# Reading a nanobody interface, mutation by mutation

The starting design is a 122-residue nanobody that the model cannot place with confidence on its target, a DUF4254 domain-containing protein from Rhodoferax sp.

Target sequence: MQATADDISAFEAAKDCLAYWIDIHNGMIADECGAPMPDIDLLASLRSERSKLARLRAALHISDSAEIARVLGEYGEMLSVWRDQHHPLAA

Starting nanobody: QVQLQESGGGLVQAGGSLRLSCAAAGRSVSDLDMGWFRQAPGKEREFVGTMRGDTGSTYYADSVKGRFIISRDNAKNTVYLQMNSLKPEDTAVYYCAAGLGVFRSLALALYWGQGTQVTVSS

All structures and effects here are computed predictions; nothing was measured. Numbering is sequential along each chain, not by an antibody scheme. Residues belong to the binder unless marked as the target's. Each trial modifies the reference, the best design so far.

## Trial 1

R52Y/G101T changes CDR2 and CDR3 residues that have no known contacts. Is it worth pursuing? No, predicted binding is worse. The pose stays uncertain, so contacts offer no explanation.

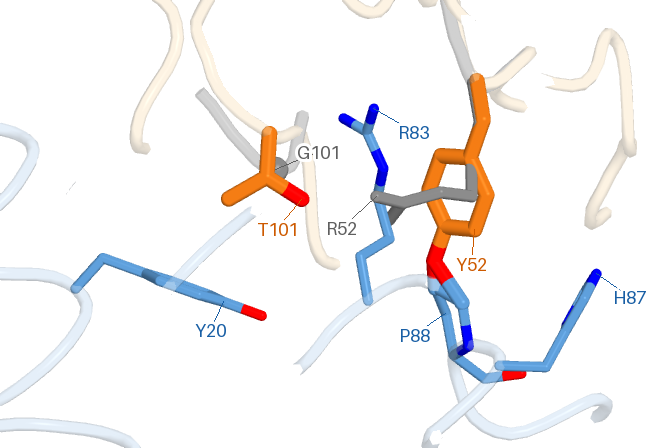
R52Y/G101T near target Y20, R83, H87 and P88, with the old binder overlaid on the new pose (old side chains gray, new orange, target residues blue). Each close-up shows one of several predicted models, with close polar atoms joined by dashes; the description keeps to bonds found in a majority of the models.

## Trial 2

R27E/D54S/R104T alters a charged residue in each CDR, none with an established partner. Should it be avoided? Yes, predicted binding drops. Again no reliable pose emerges to show why.

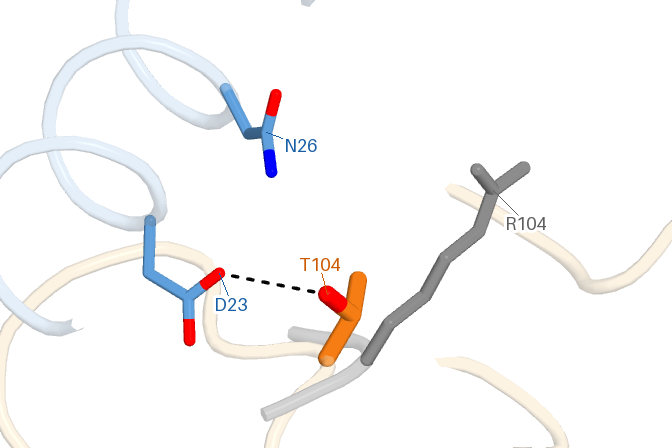
R104T near target D23 and N26, with the old binder overlaid on the new pose.

## Trial 3

D33G/L100I/F103V edits CDR1 and CDR3 of the still unplaced nanobody. Is it an improvement? Yes, a predicted improvement, and it becomes the reference.

A pose appears, with I100 nestled against target W21, H25, Y75 and M78, a largely aromatic patch suited to a greasy side chain. G33 and V103 make no consistent contact, though removing their predecessors' charge or bulk may matter.

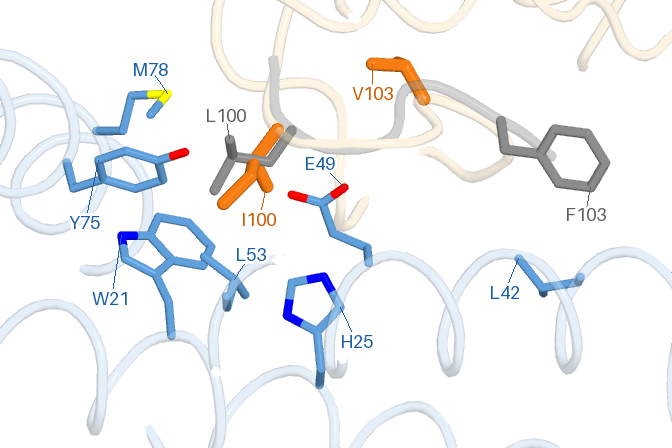
L100I/F103V with target W21, H25, L42, Y75 and M78.

## Trial 4

R52G/Y59H/I100G/G101T removes I100 from that patch and R52 from a salt bridge with target E49, near the like-charged target K52. Y59 and G101 only graze target S45 and E49, respectively. Could this cost some grip? Yes, the modelled grip loosens.

The pose becomes uncertain, plausibly because glycines supply neither the packing nor the charge.

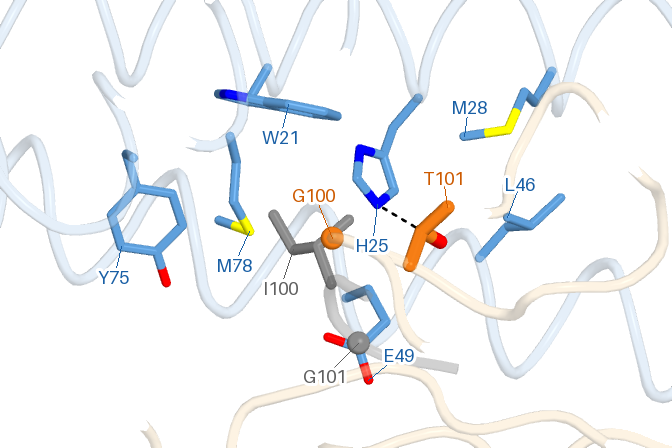
I100G/G101T with target W21, H25, E49, Y75 and M78.

## Trial 5

I100L/L108G/A109I/L110I reworks CDR3. I100 occupies the aromatic patch, L108 leans on target M28, and A109 skims target Q85. L110 lies against target W21, M78, V81 and W82, with a backbone hydrogen bond to Q85. Does the variant bind more tightly? Yes, in the prediction, and all four mutations are kept.

L100 retains its partners, and I110 all but target W82. I109 brushes target W82 and H86. G108 nearly leaves target M28 while A107 settles against it, suggesting a better-seated loop, though no single mutation can be credited.

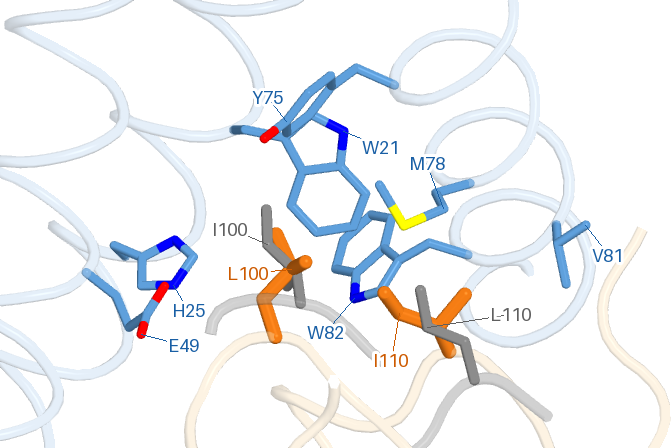
I100L/L110I with target W21, H25, Y75, M78, V81 and W82.

## Trial 6

L100W/Y111T enlarges the residue in the aromatic patch and shrinks the one covering target M78 and V81. Can it out-bind the reference? No, it is predicted to fall far short.

No dependable pose remains. Tryptophan may crowd the patch, or threonine may leave too much nonpolar surface uncovered.

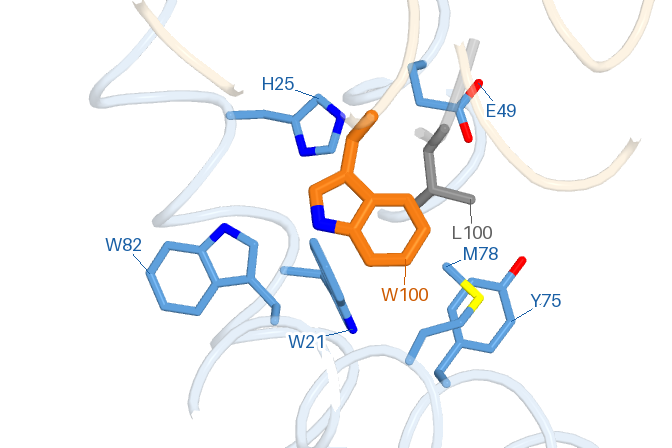
L100W with target W21, H25, Y75 and M78.

## Trial 7

R104K replaces a CDR3 arginine that pairs with target D39 and rests on target L42. Is it worth pursuing? Yes, predicted binding is better, and the lysine stays.

K104 still meets target L42 but pairs with target E32. R52 and Y59 gain hydrogen bonds to target S45, and S105 takes over from A107 against target M28. With charge conserved, the benefit probably comes from fit.

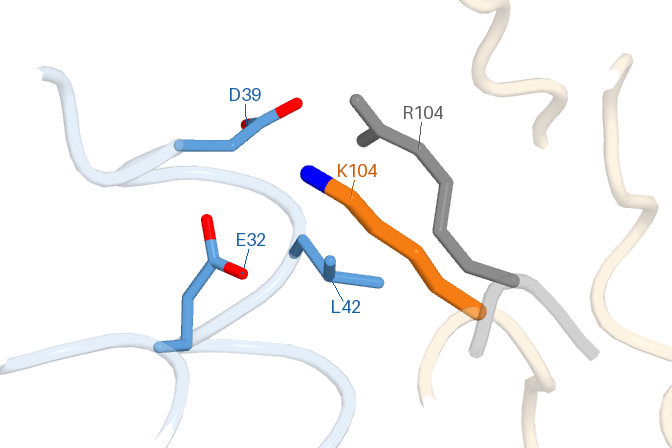
R104K with target E32, D39 and L42.

## Trial 8

L32F/Y59R changes L32, which has no lasting contact, and Y59, which lies on target D41 and L42 and hydrogen-bonds to target S45. Should it be avoided? No, it boosts predicted binding and becomes the reference.

R59 forms salt bridges with target D39 and D41, and K104 also reaches that D39, so positive charge seems to suit this acidic spot. F32 grazes target M78 as R27 leaves it, while R52 loses a hydrogen bond to target S48.

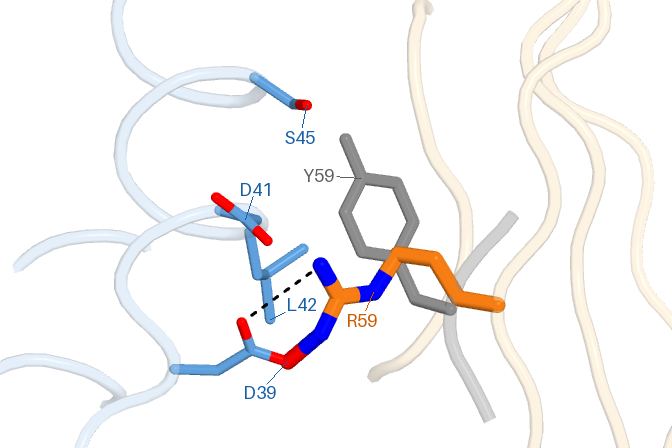
Y59R with target D39, D41, L42 and S45.

## Trial 9

In F32R/S105T/L106W/Y111I, the outgoing F32 and S105 skim target M78 and M28, respectively. L106 makes a backbone hydrogen bond to target H86, and Y111 covers target M78 and V81. Is this an improvement? No, it is a large predicted step backward.

The model cannot settle on a pose. As in trial 6, Y111 is lost, hinting that its ring matters, though neither trial isolates it.

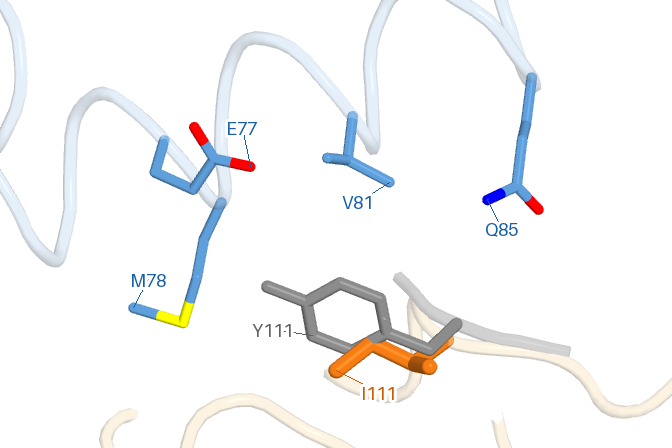
Y111I with target E77, M78, V81 and Q85, overlaid on the reference's pose.

## Trial 10

G33S/G101T gives side chains to G33, which has no regular partner, and G101, which just reaches target E49. Could it cost some grip? No, the modelled grip tightens, and both mutations carry forward.

T101 hydrogen-bonds to target H25 and sits against target L46, a natural match for threonine's hydroxyl and methyl. S33 stays unengaged. R27 pairs with target E74 and F32 settles onto target M78, although R59 loses target D41 and V102 loses target L42 and S45. G101T also appeared in the unsuccessful trials 1 and 4, so its value likely depends on the surrounding residues.

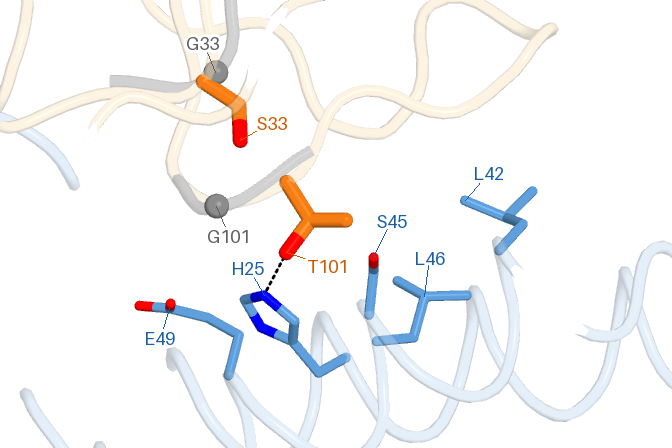
G101T/G33S with target H25, L46 and E49.

## Trial 11

R59Y/A107S replaces R59, paired with target D39 and resting on L42, and A107, back against target M28 with a backbone hydrogen bond to W82. Does the variant bind more tightly? No, predicted binding is much weaker.

Y59 finds no stable partner. S107 keeps the backbone bond but leaves target M28, and I109 loses its backbone bond to target Q85. Giving up both charge pairing and nonpolar contact may explain the drop.

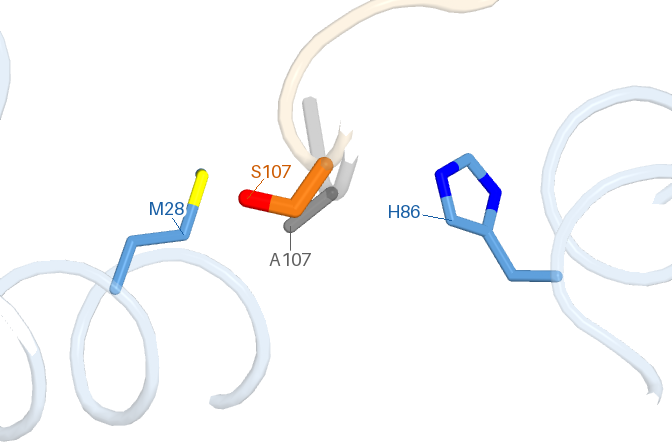
A107S with target M28 and H86.

## Trial 12

A107L/G108S enlarges A107, seated on target M28, and G108, which brushes target M28 and W82. Can it out-bind the reference? No, it falls short in the prediction.

L107 keeps its backbone bond but lies against target H86. S108 meets target M28, V103 loses it, and R52's bond to target S45 disappears. The extra bulk may shift the loop.

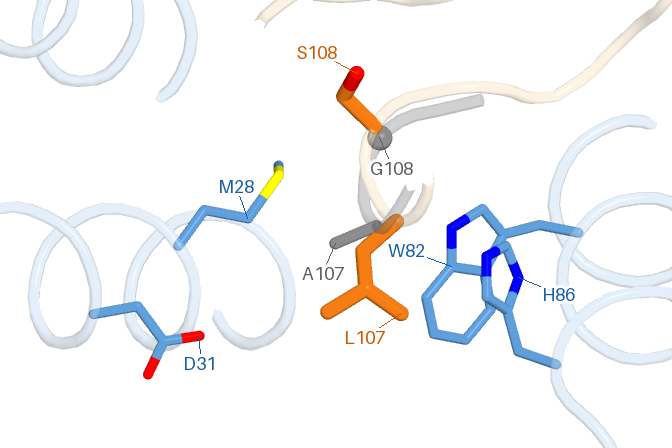
A107L/G108S with target M28, W82 and H86.

## Trial 13

I109L/I110L changes two isoleucines whose backbones bond to target Q85; I110 also contacts target W21, M78 and V81. Is it worth pursuing? No, predicted binding is far worse.

L109 loses its bond, and L110 trades target V81 for W82. T101's bond to target H25 goes, as do F32's contact with target M78 and R59's with target L42. Despite a new A107 backbone bond to target H86, isoleucine's branching near the backbone seems to seat this stretch better.

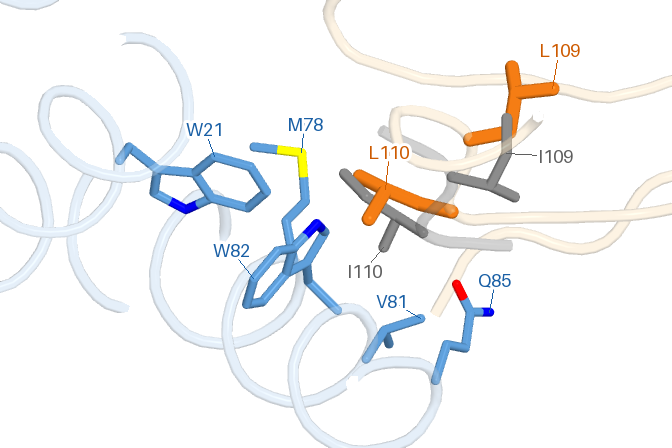
I109L/I110L with target W21, M78, V81, W82 and Q85.

## Trial 14

R27K/V103G/L106F/I110S alters R27, paired with target E74, and L106, backbone-bonded to target H86. It also strips V103 from target M28, L42 and L46, and I110 from target W21, M78 and V81. Should it be avoided? Yes, predicted binding drops sharply.

The placement becomes unreliable, perhaps because glycine and serine cannot cover those nonpolar surfaces.

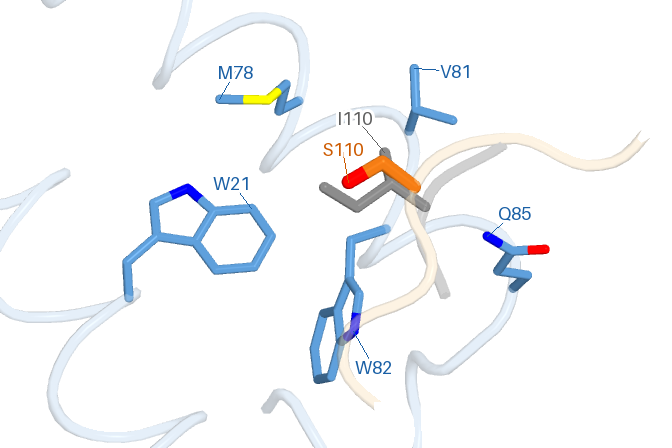
I110S with target W21, M78, V81 and W82, overlaid on the reference's pose.

## Trial 15

R52P/T101S/A107S/I109D changes residues that hydrogen-bond to target S45, H25, W82 and Q85, respectively. Is it an improvement? No, the prediction is a major step backward.

No trustworthy pose survives. Proline cannot donate R52's hydrogen bond, and the other mutations all remove nonpolar surface; any could contribute.

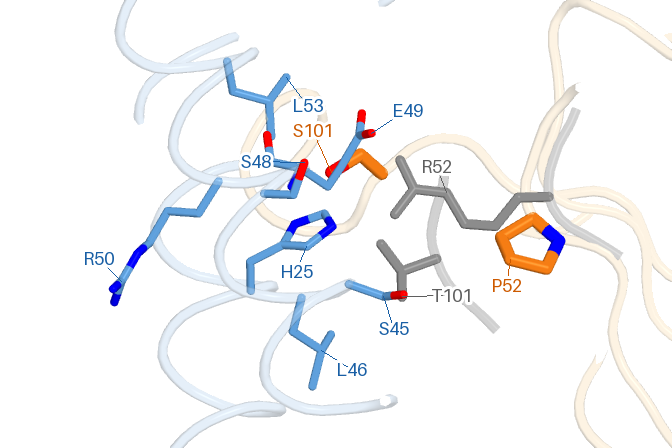
T101S/R52P with target H25, S45, L46 and E49, overlaid on the reference's pose.

## Trial 16

R27K/A107V/I110T revisits R27 at target E74, A107 at target M28, and I110 at target W21, M78 and V81. Could it cost some grip? Yes, the modelled grip loosens greatly.

K27 loses the salt bridge, while V107 keeps alanine's contacts. T110 trades target W21 for W82, F32 leaves target M78, and I109's backbone bond breaks. Threonine branches like isoleucine but may be too small and polar here.

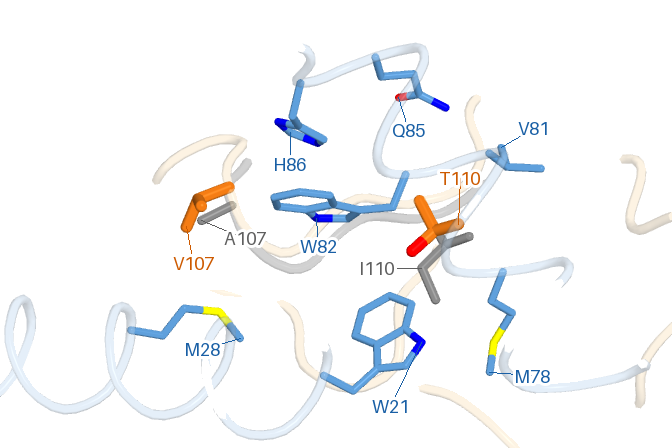
I110T/A107V with target W21, M28, M78, V81 and Q85.

## Trial 17

R59K/A107K/I110P replaces R59 at target D39 and L42, A107 at target M28 and W82, and I110 at target W21, M78 and V81. Does it bind more tightly? No, computed binding is far weaker.

K59 keeps its salt bridge, K107 adds one with target D31, and K104 regains target E32. Yet K59 loses target L42, K107 lacks the backbone bond to target W82, P110 trades target V81 for W82, and F32 leaves target M78. Extra charge pairs apparently cannot offset a disturbed fit.

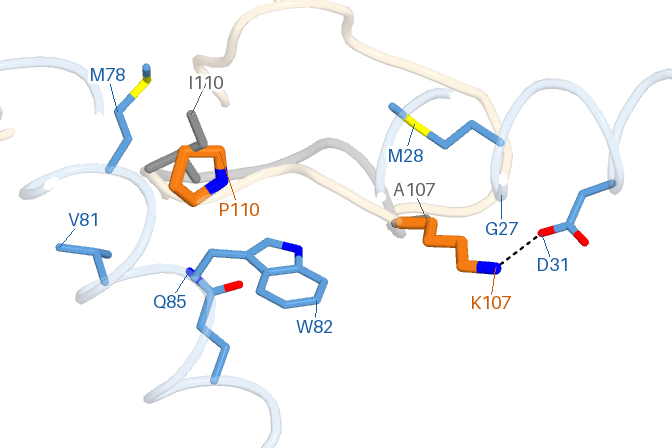
I110P/A107K with target M28, D31, M78, V81 and W82.

## Trial 18

L100I/T101S/I110D changes L100 in the aromatic patch, T101 at target H25 and L46, and I110 at target W21, M78 and V81. Can it out-bind the reference? No, it is predicted to fall well short.

The pose is again unresolved. Isoleucine filled position 100 in trial 3, so a likelier cause is aspartate's charge facing nonpolar residues, though serine also gives up threonine's methyl.

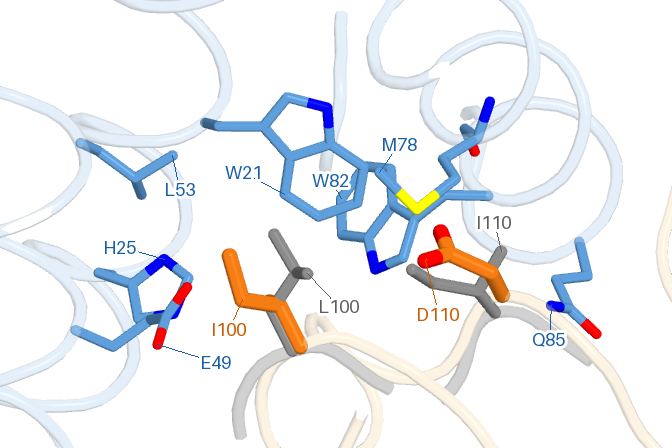
L100I/I110D with target W21, H25, M78 and W82, overlaid on the reference's pose.

## What the predictions favor

The best design is the one from trial 10, with a confidently modelled interface and far better predicted binding than the start.

Final nanobody: QVQLQESGGGLVQAGGSLRLSCAAAGRSVSDFSMGWFRQAPGKEREFVGTMRGDTGSTRYADSVKGRFIISRDNAKNTVYLQMNSLKPEDTAVYYCAAGLTVVKSLAGIIYWGQGTQVTVSS

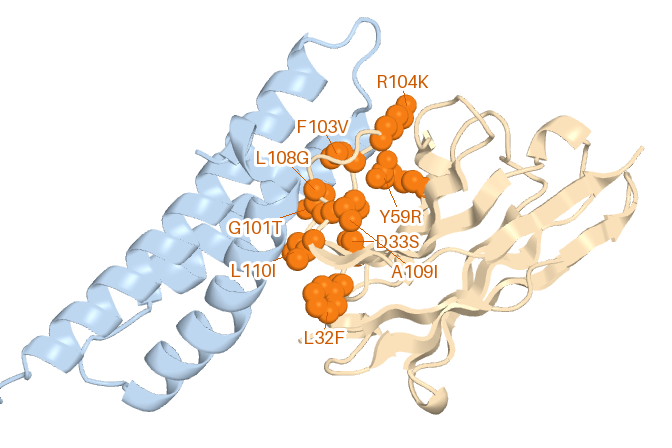
The final complex, with the target pale blue, the binder pale orange and side chains that differ from the start as orange spheres.

The predictions favor a largely nonpolar CDR3 laid against the target's helices. L100 and I110 share target W21 and M78, V103 covers target M28, L42 and L46, and a small A107 also meets that M28. Y111 spans target M78 and V81 and hydrogen-bonds to target E77, with F32 joining it on the methionine. Backbone bonds from L106, A107, I109 and I110 fasten the loop to target W82, Q85 and H86.

Polar side chains are favored where they have partners: T101 at target H25, R52 at target S45, and arginines 27 and 59 at target E74 and D39. Lysine is preferred to arginine at 104, the only mutation tested alone.

The remaining lessons come from combined mutations and are less certain. The predictions argue against glycine or tryptophan at 100, polar residues or proline at 110, extra bulk at 107, replacing Y111, and adding salt bridges at the expense of a close fit.